Side-chain changes in a minibinder against a Bacteroidota FMN reductase-like protein

A loop methionine, surrounded by side chains from two binder helices, marks the binding site on the target, an NADPH-dependent FMN reductase-like domain-containing protein from Bacteroidota. All structures and outcomes here are predictions, and none rests on a binding measurement.

Target sequence: MNIVVISGSARPQRRSHQVALEVQRRLSNRQHSCSLLDVKALNLPLLENTLAETANPSAVLKETSASIAACDALVVVSPEHNGSYSGALKNTMDYFYQEYSRKVFGLVAVSSGMLGGVNAARNMQHYALRLHGIVYPEFLLTPKVQTLFTDGQLTDEGYGQRLDKFLDGFLWLAEAIKGAKEQKEK

Starting binder, 70 residues: QRLLKFDENMSMEEAAEKALYFFQYHGGFSDEDFDYIVEVFDKYENGGYVSDEEREKLFEILLRLEQRYV

Computed backbone of the complex, before any changes:
């Protein structure tokens, strides 16, 4: 399958980016075409006009739109900021709308705290449903992220097993929806 | 006499792991239960004192959720 992983932090020492890279790595190891949509690298300005409202959109916006439109599923990775997902994620994703329709969403929340970003996860779920996404119902919650990686590598086995279980369920749903879309088109 | 709550040696860290399990794998939390769990842990992580009554209510919620999936 073609999968987009969104890394939702623009902060300088963004630990959630390590989680996004690990998700991308594991999906690629499962033989999926997996691209990274990095909100920090995109560096989109504060939203004034969406892609649809822009007469001559930049190459970056067109390429991002095409990537989302072509994917089978998305995994959204966000830190929890002030009880929600990050402002940078919101700003970037709000540039697009129709591209998300009927896409399968997997939701990964990241926190330095004990509850693993659960408020961000719930807010992302509401947001993905509002975008007409098909949301995999289990979250991946990431407590105490500062303890999980050493030299950019995931060293926590328990989290790694939870990540694999999350991806198994997410991919099962994404594959089922892809199959249903292909049958209906025939 | 104490019941299942006599295990007051459960740390807040252990309670958080139980809450994470239910948040991650089992939906259907009432808004009231969700808000209470989040508020107690937010208080705890900000250095606030979690009273015995608060711990008891937290553990009652977690035990009730655990029993629902048996």
């Amino acid at each position: 399958m073609n999968i987009v992983v969104i890394s939702g932090s623009a902060r300088p020492q963004r630990r959630s980016h390590q989680v996004a890279l690990e998700v991308q790595r594991r999906l690629s190891n499962r033989q999926h075409s997996c691209s990274l949509l990095d909100v920090k690298a995109l560096n989109l300005p504060l939203l004034e006009n969406t892609l649809a409202e822009t007469a001559n959109p930049s190459a970056v916006l067109k390429e991002t739109s095409a990537s989302i439109a072509a994917c089978d599923a998305l995994v959204v990775v966000s830190p929890e900021h002030n009880g929600s997902y990050s402002g940078a994620l919101k700003n970037t994703m709000d540039y697009f709308y129709q591209e998300y329709s009927r896409k399968v969403f997997g939701l990964v929340a990241v926190s330095s705290g004990m509850l693993g970003g659960v408020n961000a996860a719930r807010n992302m779920q509401h947001y993905a449903l509002r975008l007409h996404g098909i949301v995999y119902p289990e979250f991946l919650l990431t407590p105490k992220v500062q303890t999980l990686f050493t030299d950019g590598q995931l060293t926590d086995e328990g989290y790694g097993q939870r990540l694999d279980k999350f991806l198994d369920g997410f991919l099962w749903l994404a594959e089922a929806i892809k199959g249903a879309k292909e049958q209906k088109e025939k | 006499q104490r019941l299942l709550k006599f295990d007051e040696n459960m740390s807040m860290e252990e309670a958080a792991e139980k809450a994470l399990y239910f948040f991650q794998y089992h939906g259907g939390f009432s808004d009231e239960d969700f808000d209470y769990i989040v508020e107690v842990f937010d208080k705890y992580e900000n250095g606030g004192y979690v009273s015995d009554e608060e711990r008891e209510k937290l553990f009652e919620i977690l035990l009730r959720l655990e029993q629902r999936y048996v």

That methionine, target M114, meets binder E13 and A16 on helix 1 and F41, Y44 and E45 on helix 2. The site continues across the target's nonpolar L115, V118 and L141 and includes its R122 and R162. Each design changes the parent, the best binder so far, and is ranked against it.

1. L20->I + V38->P + F41->I + Y44->E ranks lower than the starting binder. I20 and I41 keep their predecessors' partners, but E44 lets go of target M114, and binder Q24 loses its hydrogen bond to the target L141 backbone. Proline may also distort helix 2.

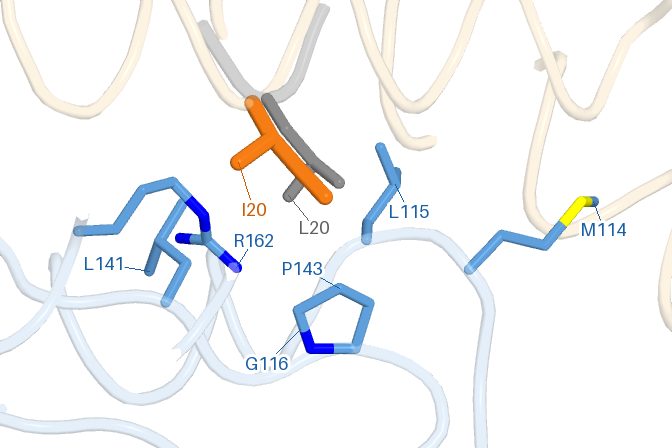
L20->I near target L115, L141 and P143, with the old side chain gray, the new one orange and target residues blue. Each close-up shows one of several predicted models, with close polar atoms joined by dashes; the text counts only contacts that most of the models share.

2. F23->D + Y25->N + F34->Y + E45->K is a large predicted loss. No reliable complex emerges, leaving the new contacts unknown. In the parent, F23 on helix 1 lies against target L115 and V118, a nonpolar surface likely to suit aspartate poorly.

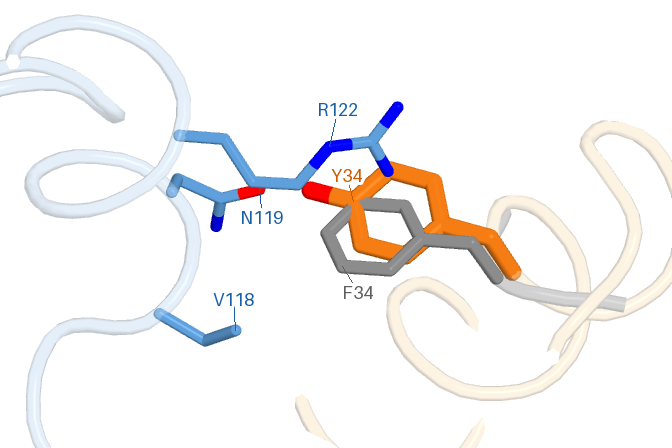
F34->Y laid onto the parent's pose, beside target V118, N119 and R122.

3. With Y25->E + V38->Y + F41->L + Y44->L, computed binding goes down sharply. The binder cannot be placed with certainty. Two rings that covered target M114 are gone, and Y38 may crowd a spot where valine only grazed target L115, V118 and N119.

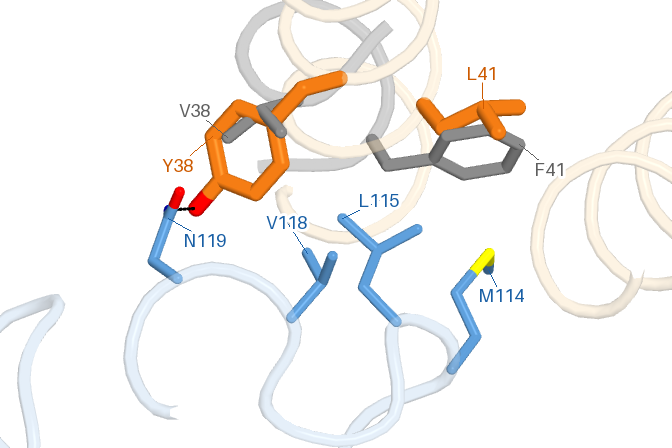
V38->Y and F41->L with target M114, L115, V118 and N119.

4. M12->Y + K18->L + L20->V + Q24->E is predicted to be advantageous. On helix 1, E24 keeps the hydrogen bond to the target L141 backbone and replaces a neutral hydrogen bond to target R162 with a salt bridge. The smaller V20 still reaches target L115, L141 and P143, while positions 12 and 18 make little or no contact. The charge pair is a plausible cause, though not tested alone. This design becomes the parent.

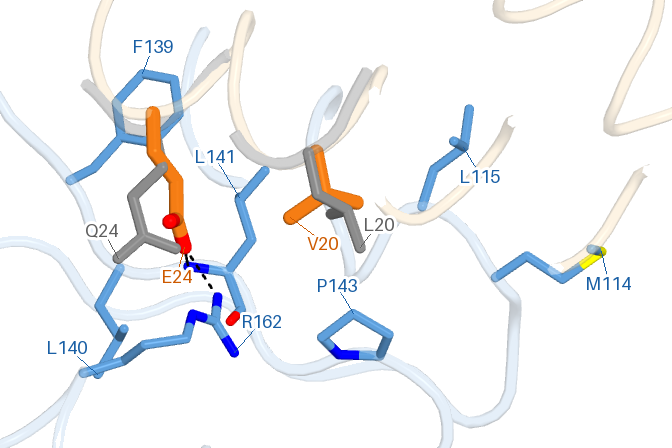
Q24->E and L20->V with target L115, L141, P143 and R162.

5. V20->I + E45->F is expected to hurt considerably. F45 still touches target M114 but cannot hydrogen-bond to its backbone as glutamate did, and binder A16 and F41 also lose M114. I20 no longer reaches target P143. The hold on the methionine loop appears to loosen.

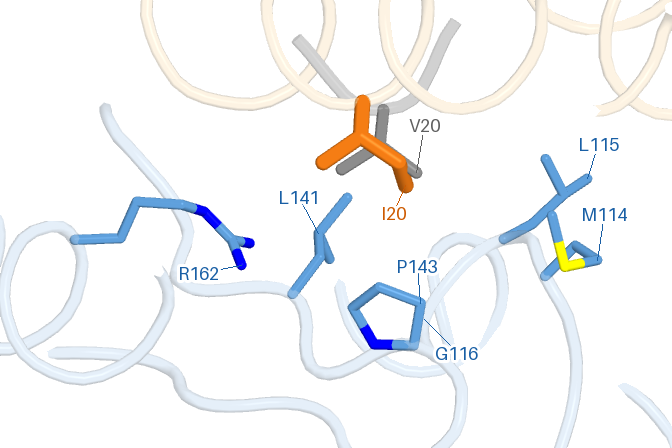
V20->I among target M114, L115, L141 and P143.

6. E13->Q + A19->L + F29->Y + F34->H ranks far lower. It yields no dependable binding geometry. Histidine is more polar than the phenylalanine that met target V118 and R122, and L19 adds bulk near target L115, but the cause is unresolved.

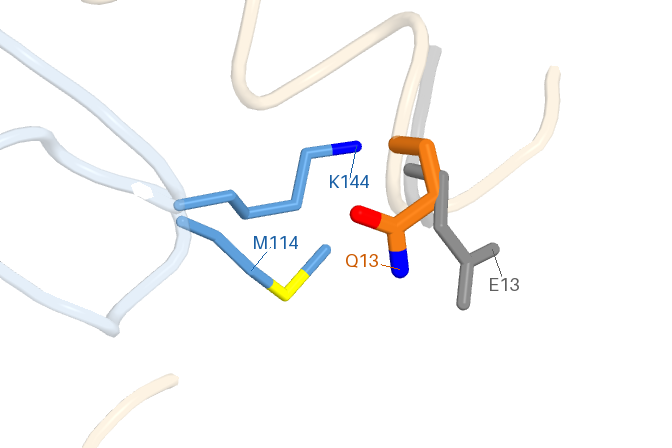
E13->Q superimposed on the parent's pose, near target M114 and K144.

7. For V20->M + E24->M + Y25->E + F41->Y, the result is a predicted loss. M20 and Y41 retain the earlier partners. M24 lies along target F139 to L141 but forfeits both the backbone hydrogen bond and the R162 salt bridge, which nonpolar contact may not repay. E25 pairs with target K165 at the price of approaching the like-charged E138.

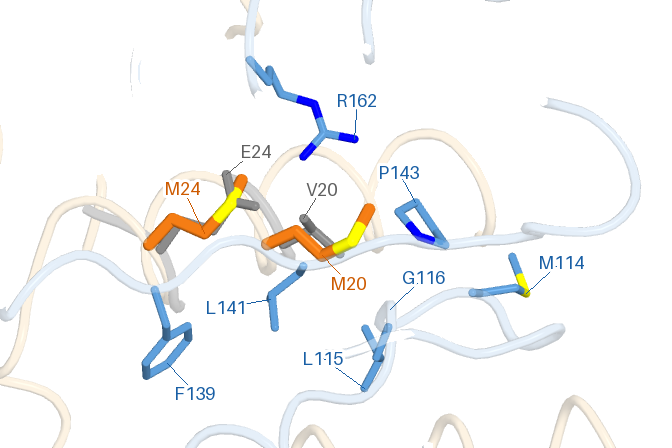
E24->M and V20->M with target L115, F139, L141 and R162.

8. F23->L + E24->H + F34->V + E45->H is predicted to be severely damaging. The bound arrangement is uncertain. Both rings over target V118 and both glutamates that bonded to the target backbone disappear together, probably removing too many anchors at once.

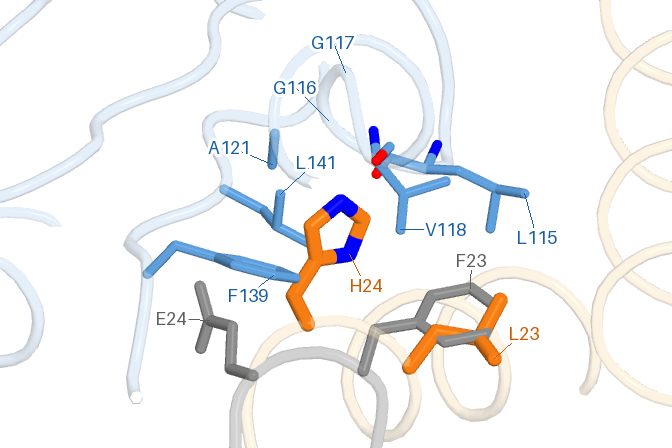
E24->H and F23->L laid onto the parent's pose, near target L115, V118, F139 and L141.

9. E13->D + A19->I + F34->T + Y44->F is predicted to be tolerated, ranking about level. D13 adds a salt bridge to target K144, I19 settles against target L115, and F44 keeps a ring on target M114. T34 gives up target V118 but hydrogen-bonds to R122, while binder F23 loses L115. Gains and losses may cancel, and the parent stays.

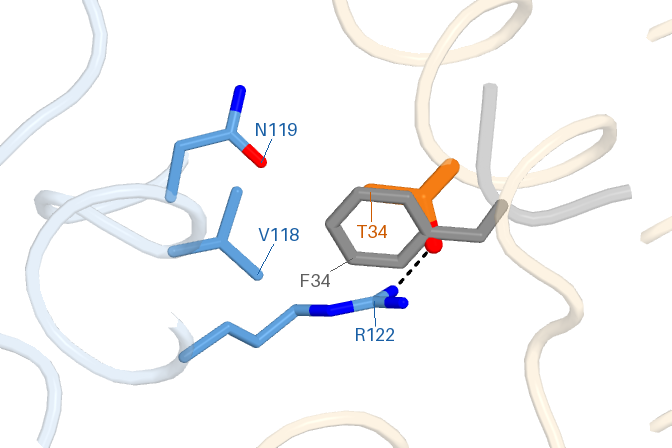
F34->T beside target V118, N119 and R122.

10. Y12->V + V20->L + V38->L + E45->W sends computed binding far down. No trustworthy complex is available to inspect. Tryptophan removes the carboxylate that bonded to the target M114 backbone, and two larger side chains may crowd target L115, although leucine did fit at position 20 in the starting binder.

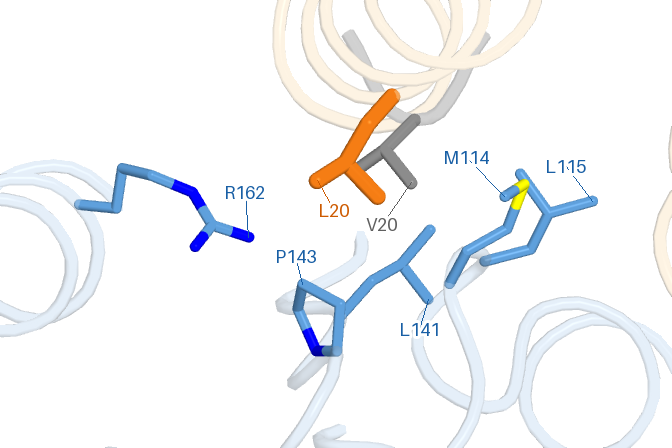
V20->L with target L115, L141 and P143.

11. E13->L + Y25->S + D31->N + I37->L leaves computed binding essentially unchanged. L13 and S25 only brush target M114 and E138, respectively. N31 loses the salt bridge to target R122, but binder D35 forms one instead, which may compensate. None of these changes is kept.

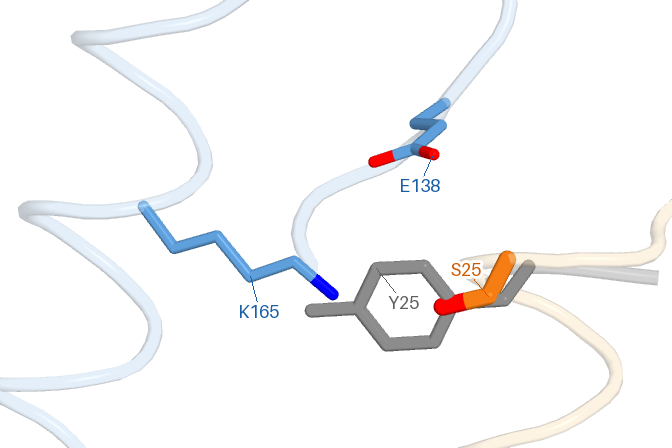
Y25->S near target E138 and K165.

12. F34->Y + E45->K ranks lower. Y34 preserves the contacts with target V118 and R122 and adds a hydrogen bond to N119. K45 loses target G113 and M114, including the backbone hydrogen bond. Lysine cannot accept such a bond, making it the likelier cause.

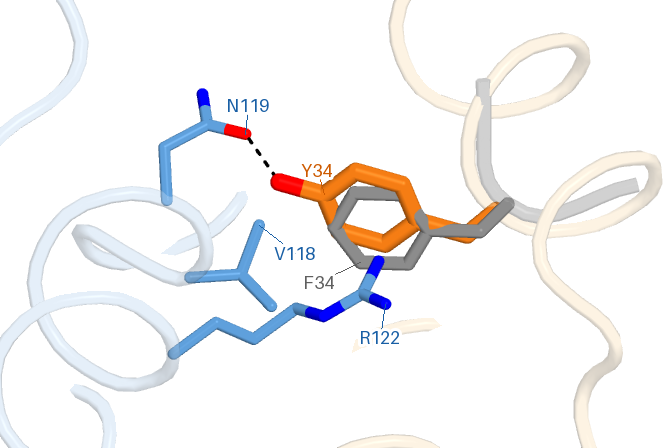
F34->Y with target V118, N119 and R122.

13. Y12->H + F23->S + F29->Y + V38->I is expected to hurt badly. The modelled binder has no well-defined placement. Positions 12 and 29 had little or no target contact, so suspicion falls on serine, too small to cover target L115, V118 and L141 as F23 did, or on the added bulk of I38.

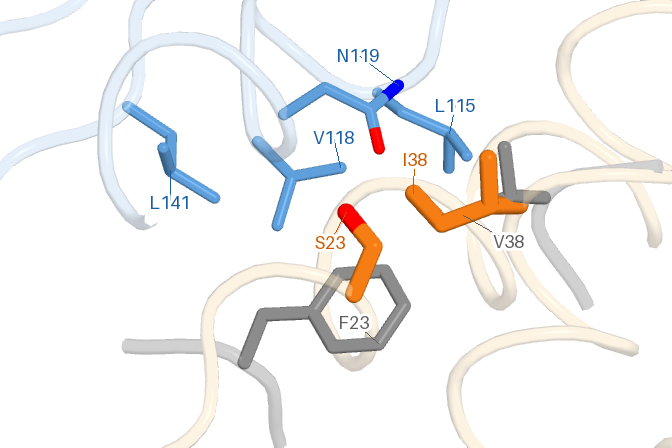
F23->S and V38->I with target L115, V118, N119 and L141.

14. E14->Q + Y25->R + D31->E + Y49->E brings a predicted gain. The longer E31 maintains the salt bridge from helix 2 to target R122, and binder E24 gains contact with target F139. In the binder loop, R25 rests against target E138, whose charge may suit it, although the positive K165 is also close. Positions 14 and 49 remain off the interface. The contacts single out no cause, and all four changes pass into the new parent.

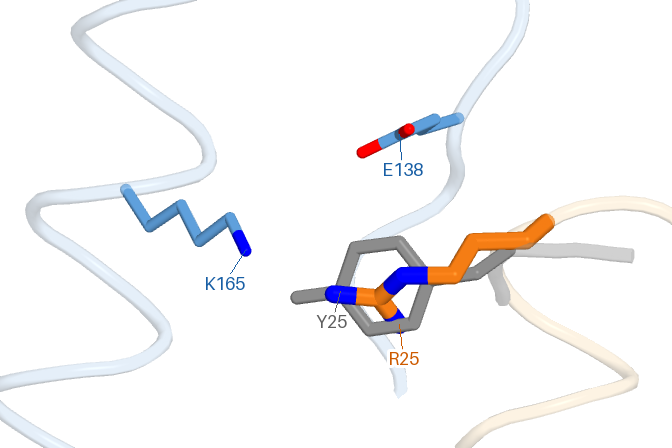
Y25->R near target E138 and K165.

15. H26->P + E56->D ranks higher. Loop residue P26 stays against target F139 but loses histidine's hydrogen bonds to target Q125 and the P137 backbone. Position 56, on helix 3, has no lasting target contact before or after. The contacts do not explain the gain, though proline may stiffen the loop in a useful shape. Both changes are kept.

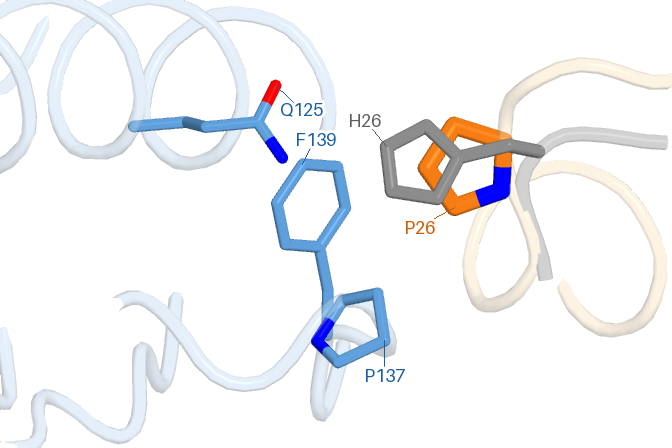
H26->P with target Q125, P137 and F139.

Design 15 is the best overall. It combines the changes of designs 4, 14 and 15, has a confidently predicted interface, and ranks far above the start.

Final binder: QRLLKFDENMSYEQAAELAVYFFERPGGFSEEDFDYIVEVFDKYENGGEVSDEERDKLFEILLRLEQRYV

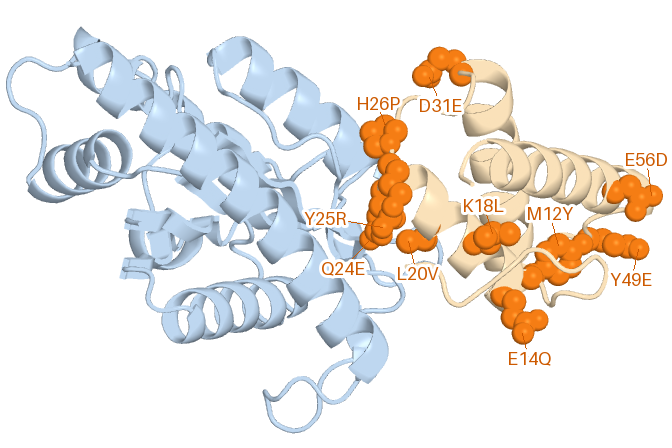
The final complex, with the target pale blue, the binder pale orange and side chains that differ from the start as orange spheres.

The predictions favor a nonpolar core bordered by acidic side chains, although each preference is inferred from changes made in groups. In the core, binder F41 and an aromatic residue at 44 cover target M114, F23 spans target L115 and V118, and compact valines at 20 and 38 flank L115. Around it, binder E45 bonds to the target M114 backbone, E24 engages target R162 and the L141 backbone, and an acid at 31 or 35 pairs with target R122. Binder positions 13, 25 and 34 allow some variety, and the best design has arginine at 25 and proline at 26. The predictions disfavor replacing F23, F41 or E45, losing the polar bonds of E24 or the ring at 44, enlarging the two valines, and placing proline at 38 in helix 2.